The target is an acylphosphatase from Chloroflexota.

Target sequence: MFSKNNNRKRIVAISEGKVQSVGYRAFCADHALRLGISGYVKNLPDGRVQLVGIADEATLRQMVEYMRQGPTFAHVKDVVFRWEDVETEIEGFEIKF

Starting minibinder: MKEEKGESGESEEELKKKIIELLKISMEVLKRIKKIMEEKGIDDEDIKETFEIYKKQVMHARNLLINGENYVYALLLLKDFLDNSPPFIIKILR

Predicted complex (target, then binder):
Amino acid sequence: MFSKNNNRKRIVAISEGKVQSVGYRAFCADHALRLGISGYVKNLPDGRVQLVGIADEATLRQMVEYMRQGPTFAHVKDVVFRWEDVETEIEGFEIKF
Amino acid sequence: MKEEKGESGESEEELKKKIIELLKISMEVLKRIKKIMEEKGIDDEDIKETFEIYKKQVMHARNLLINGENYVYALLLLKDFLDNSPPFIIKILR
Repeated sequence: MFSKNNNRKRIVAISEGKVQSVGYRAFCADHALRLGISGYVKNLPDGRVQLVGIADEATLRQMVEYMRQGPTFAHVKDVVFRWEDVETEIEGFEIKF
Repeated sequence: MKEEKGESGESEEELKKKIIELLKISMEVLKRIKKIMEEKGIDDEDIKETFEIYKKQVMHARNLLINGENYVYALLLLKDFLDNSPPFIIKILR
């Protein structure tokens, strides 16, 4: 499915908890790719994980639910997010190092 | 026969080659971590738990490769581990 032209949004979401060194970025990237989300996920120096995604709002809200779930060994305490305008398109989804 | 696409649209064959390469590296890194932990007498439960998670993560990627399934996820698991491993090694060497 090509990009959705309507209601495309950019999300910046940040996960807090036991989210580094537990396969969390791989889990997030796999789900984002399956959902057709463009963007990236990366570790923050303070132990949190940031995801930036571009897709329609419903898809991004589903992604946030996956971020709250996390993989088996993660313990996700909280996921906070904000909406931004889409100014630049991103191709694909990657783990950013 | 379905072609899985990677982050950049890689063919299935390219993904398998990359997974095999990263799996070899990952197994060597796991052996190095284990050796350091043994030599240092590491008894910290969080460090031991993290190492167990790393082993399961790498083995999960290996199993995906062997089963011929989900090559993109296998690659992501290995990249995630390899990015996390240098700072973990530094931590256990201190």

All structures and binding effects here are computed, not measured.

Problem: Does L76G make the binder a weaker partner for the target?

Solution: Yes, a far weaker one is predicted. L76, on the binder's third helix, lies against target A26, A29, D30 and I95. Glycine only grazes A26 and I95, and small gains by neighbours do not compensate. Removing leucine probably leaves a hollow and loosens the helix.

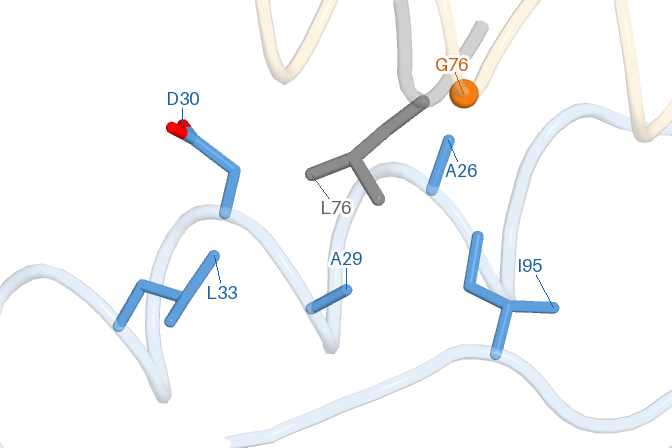
L76G near target A26, A29, D30 and I95, with the old side chain gray, the new one orange and target residues blue. In every panel, a dashed line is a polar contact in that particular model; the discussion ignores those that don't recur across predictions.

Problem: With K56L, does the binder become less sticky?

Solution: No, it is predicted to be about equally sticky. On the second helix, lysine and leucine both rest against target F73. The ring apparently accepts either hydrocarbon chain, with or without a charged tip.

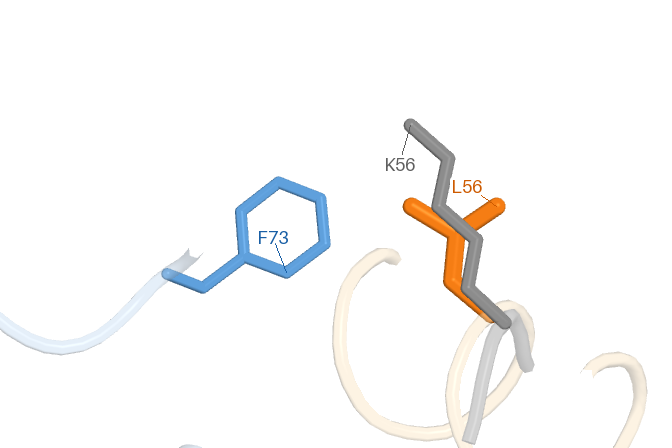
K56L beside target F73.

Problem: If we make I53L, do we lose affinity?

Solution: No, predicted affinity is about the same. I53, also on the second helix, touches target V22 and F73, while leucine keeps only F73. Binder D80 also loses touch with target A26, but these contacts seem dispensable. We keep the starting design.

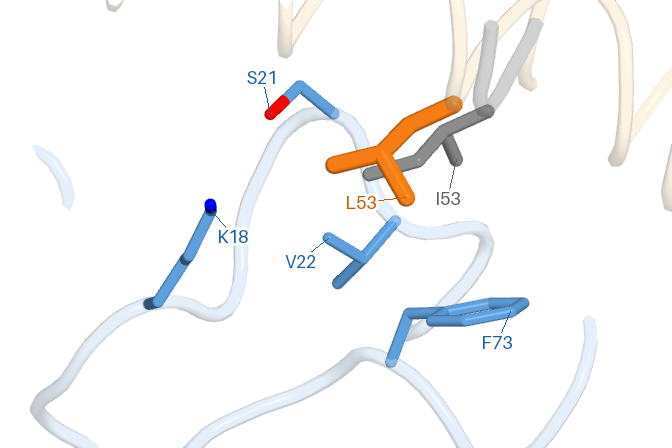
I53L near target V22 and F73.

Problem: After Y73M, does binding go down?

Solution: Yes, predicted binding drops steeply. Y73, on the third helix, covers target A26 and D30. With methionine, the model cannot place the binder reliably, suggesting that a flexible chain is a poor substitute for the broad ring.

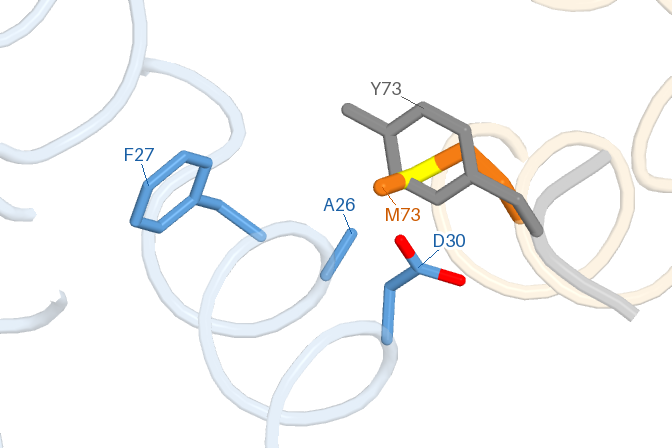
Y73M near target A26, F27 and D30.

Problem: Does I53P damage the interface?

Solution: Yes, modelled binding suffers badly. Proline leaves target V22 and F73 and merely brushes S21, and the salt bridge from binder E49 to target K18 disappears. Since leucine is tolerated here, the likely cause is proline distorting the helix and failing to reach F73.

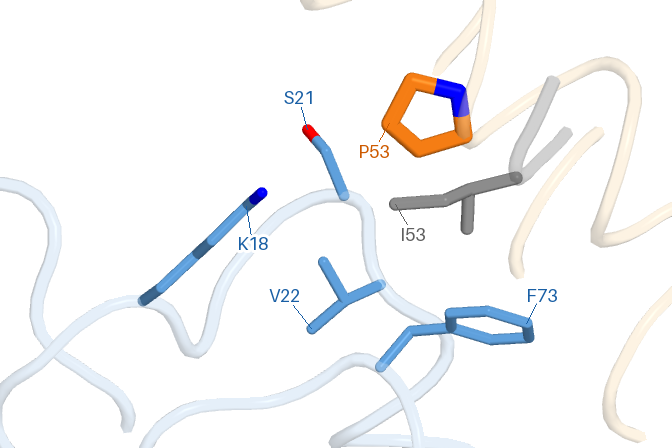
I53P near target K18, S21, V22 and F73.

Problem: Does M1N/V72P impair binding?

Solution: Yes, severely, the model predicts. Binder M1 has no lasting target contact, V72 only skims target L33, and the variant finds no dependable binding position. Proline in the third helix, next to Y73, is the natural suspect, but this round cannot separate the mutations.

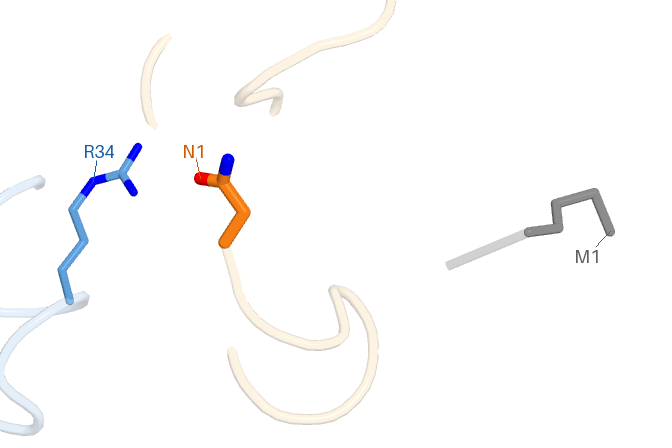
M1N and target R34, with the variant laid onto the earlier design's pose.

Problem: Does D80V make this a weaker binder?

Solution: Yes, it is predicted to be much weaker. D80, on the third helix, sits against target R25 and A26 and forms a salt bridge with R25. Valine leaves the binder's placement uncertain, plausibly because it offers the arginine no opposite charge.

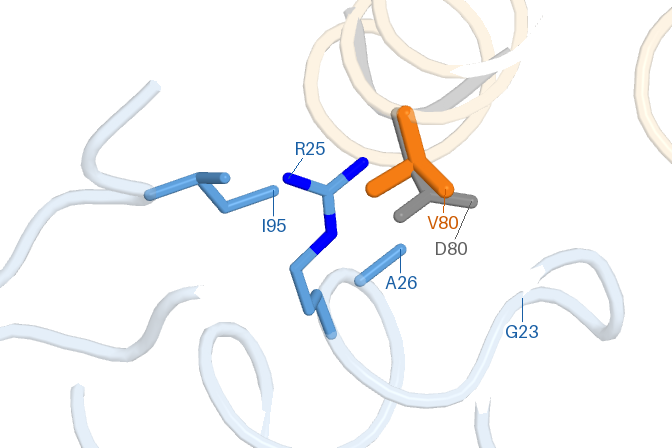
D80V near target G23, R25 and A26, with the variant laid onto the earlier design's pose.

Problem: Is the L76G/N84D variant less sticky?

Solution: Yes, far less in the prediction. Glycine again removes the leucine's bulk, aspartate replaces a third-helix asparagine that hydrogen-bonds to target R25 and N43, and no reliable complex emerges. L76G is already very harmful alone, so we learn little about N84D.

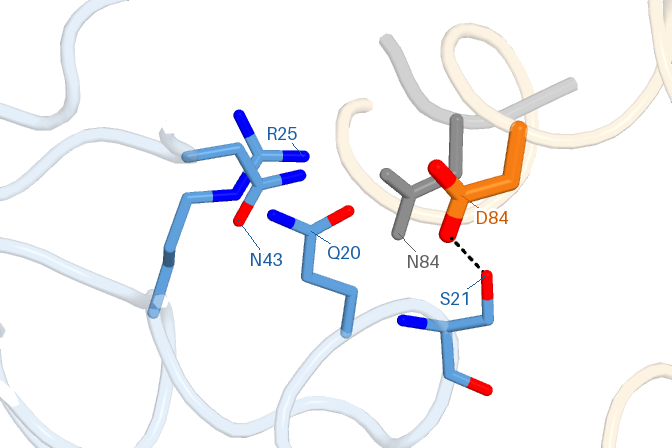
N84D near target S21, R25 and N43.

Problem: If we make Y54F/K79M, does affinity fall?

Solution: No, predicted affinity rises. On the second helix, F54 gives up tyrosine's hydrogen bond to target S21 but stays against it. On the third, M79 settles onto target F97, which lysine hardly reached, and binder N84 now touches S21. Methionine suits an aromatic neighbour, though neither mutation is tested alone. Both carry forward in the best design so far.

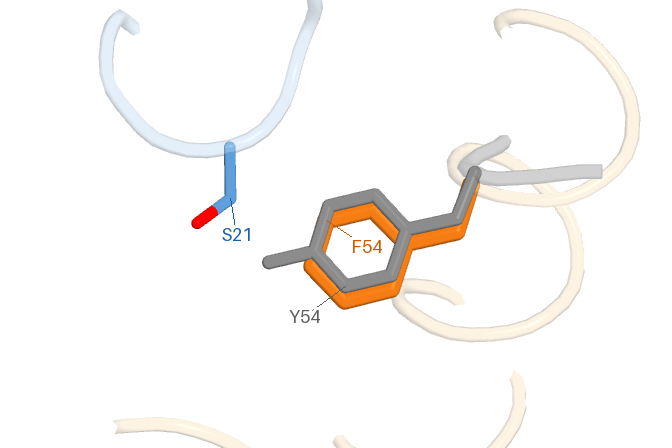
Y54F beside target S21.

Problem: After L76Q/D80I, does binding go down?

Solution: Yes, computed binding falls far below the best design so far. Glutamine puts a polar group where leucine meets target A26, A29 and I95, and isoleucine cannot form the salt bridge with target R25. The binder's position becomes uncertain, and either change could be responsible.

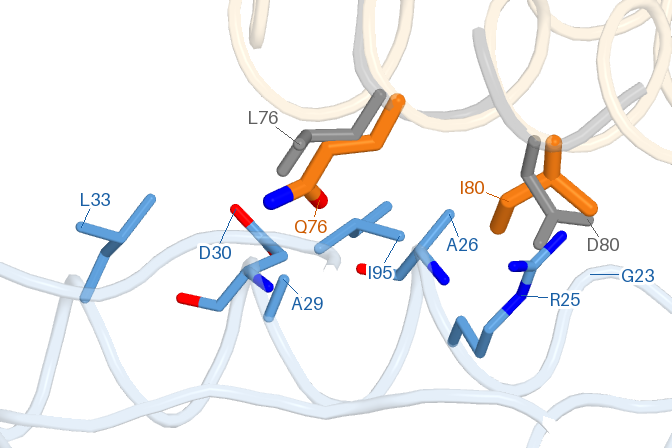
L76Q/D80I near target R25, A26, A29 and I95, with the variant laid onto the earlier design's pose.

Problem: Does N70F harm the interface?

Solution: Yes, predicted binding suffers. N70, in a binder loop, hydrogen-bonds to target R34. Phenylalanine leans against that arginine but loses the bond, so a polar partner seems worth more here than a ring.

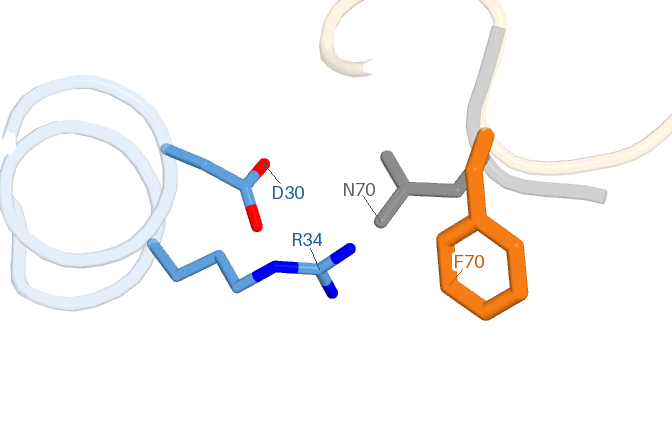
N70F near target D30 and R34.

Problem: Does I19T/M27F impair binding?

Solution: No, modelled binding is essentially intact. Both positions lie on the binder's first helix, and neither makes lasting contact with the target before or after. The pair is not kept.

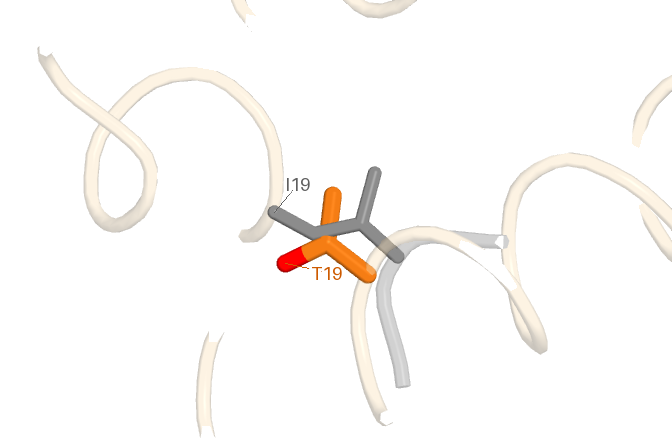
I19T, with no target residue close enough to draw.

Problem: Does N84S weaken the binder?

Solution: No, it is predicted to strengthen it. Serine keeps the hydrogen bond to target R25 while giving up the bond to N43 and the contact with S21. Meanwhile binder D80 meets target G23 and gains hydrogen bonds to the backbone of R25 and A26. The smaller side chain may let D80 seat more closely. N84S joins the best design so far.

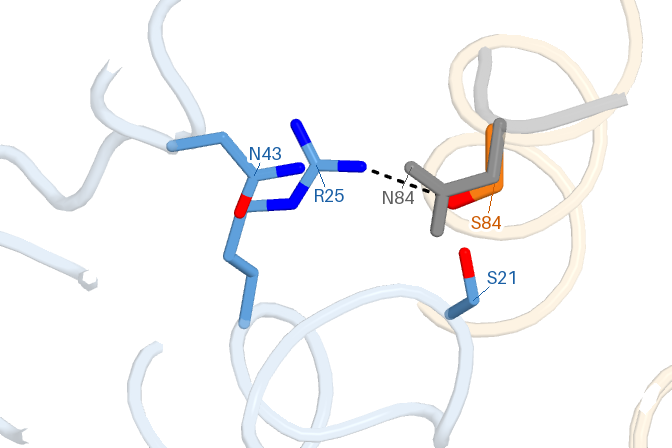
N84S near target S21, R25 and N43.

Problem: With T50Q, is the binder less sticky?

Solution: No, it is predicted to be stickier. T50, on the second helix, scarcely reaches target S21. Glutamine hydrogen-bonds to that residue's backbone, and binder S84 comes into contact with S21 too. The longer polar side chain probably spans a gap that threonine cannot. We carry T50Q forward.

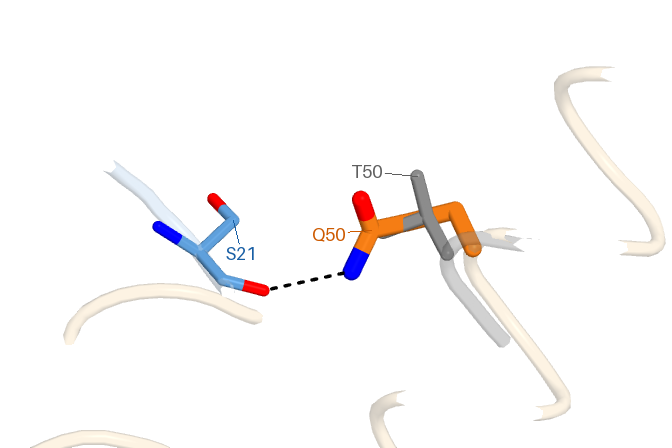
T50Q beside target S21.

Problem: If we make E4Q, do we lose affinity?

Solution: No, computed affinity stays about level with the best design so far. Position 4 is in the binder's opening loop, where neither residue holds a target contact, so its charge seems unimportant.

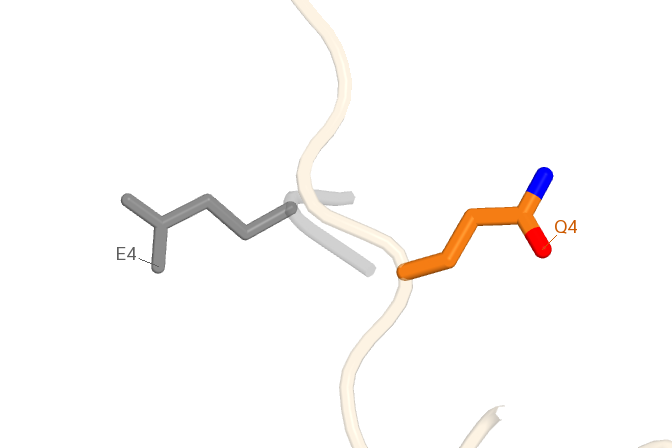
E4Q, with no target residue close enough to draw.

Problem: After G6N, does binding go down?

Solution: No, the prediction hardly moves. In the same loop, neither glycine nor asparagine engages the target steadily. The glycine stays.

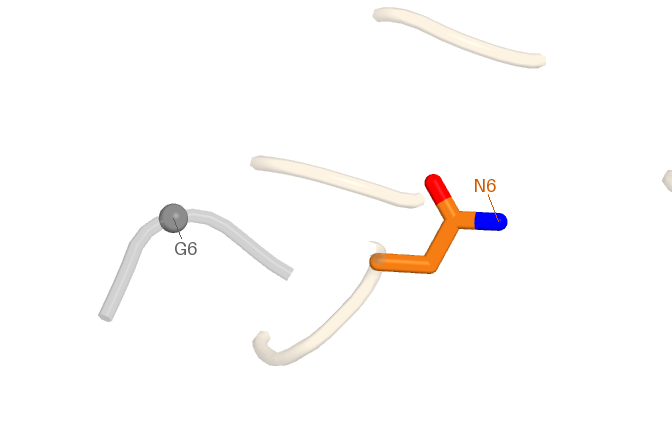
G6N, with the old binder laid onto the new pose and no target residue close enough to draw.

Problem: Does D83H damage the interface?

Solution: Yes, binding is expected to suffer. D83, on the third helix, touches target F97 and forms a salt bridge with R25. Histidine retains the F97 contact but not the bridge, which suggests that the negative charge matters even with D80 nearby.

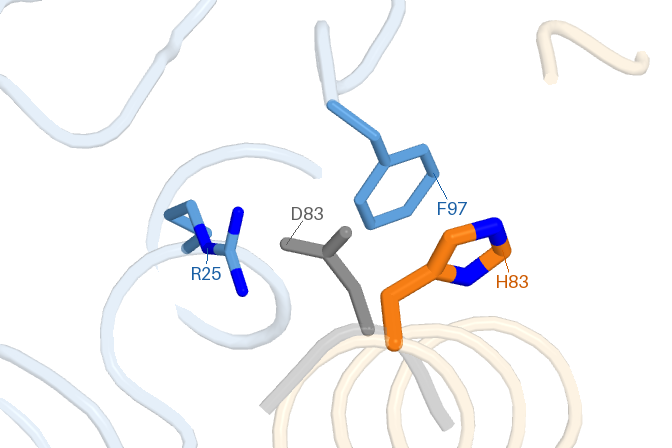
D83H near target R25 and F97.

Problem: Does E4Q/E21I impair binding?

Solution: No, predicted binding is about unchanged. The pair removes negative charge from the opening loop and first helix, at positions with no persistent target contact in either form. Neither mutation is kept.

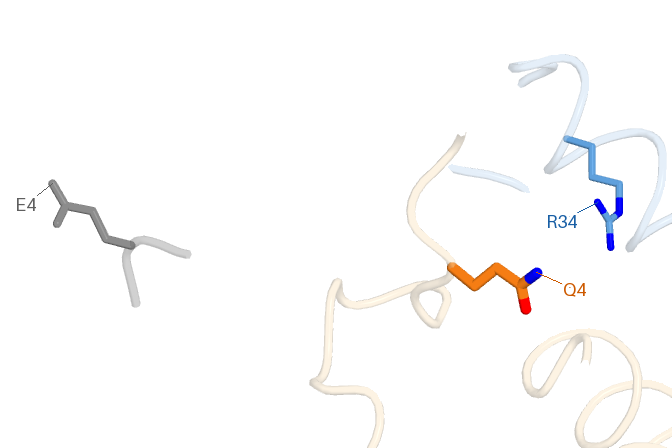
E4Q and target R34, with the old binder laid onto the new pose.

Problem: Does I90K make this a weaker binder?

Solution: No, modelled binding is much the same. Position 90 lies late in the third helix, and neither isoleucine nor lysine maintains contact with the target, so the added charge apparently has little to act on.

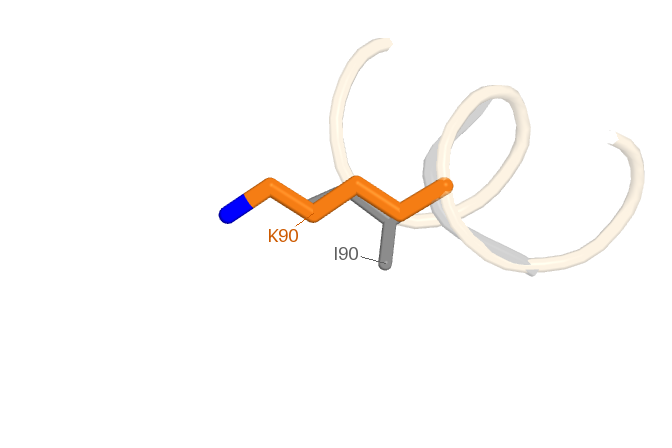
I90K, with no target residue close enough to draw.

The best design overall carries T50Q/Y54F/K79M/N84S. It is predicted to bind far better than the starting design, with a confidently modelled interface.

Final sequence: MKEEKGESGESEEELKKKIIELLKISMEVLKRIKKIMEEKGIDDEDIKEQFEIFKKQVMHARNLLINGENYVYALLLLMDFLDSSPPFIIKILR

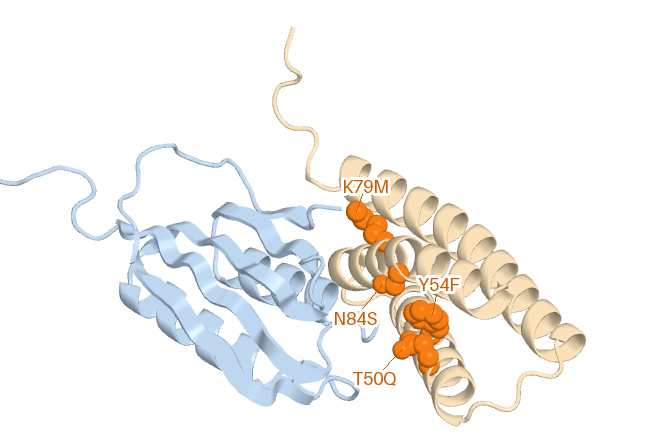
The final complex, with the target pale blue, the binder pale orange and side chains that differ from the start as orange spheres.

What does this target want? The predictions favor a binder whose third helix lies along the target helix bearing R25, A26 and D30. Binder position 73 prefers a broad ring, with tyrosine finally covering target A26, F27 and D30. Position 76 prefers a bulky nonpolar side chain against target A26, A29 and I95. Target R25 calls for the aspartates at binder 80 and 83, with a small hydrogen-bonding serine at 84.

Around that core, the predictions favor a hydrogen-bonding residue at binder 70 for target R34, and a glutamine at 50 long enough to reach the backbone of target S21. Binder positions 53 and 56 supply hydrocarbon surface to target F73, with some freedom of shape. Binder F54 against target S21 and M79 against target F97 are favored as a pair.

The changes to avoid are proline in the contacting helices, loss of the leucine at 76 or the ring at 73, and removal of the charges and hydrogen bonds that meet the target's arginines. Mutations at positions that never engage the target offer little predicted gain.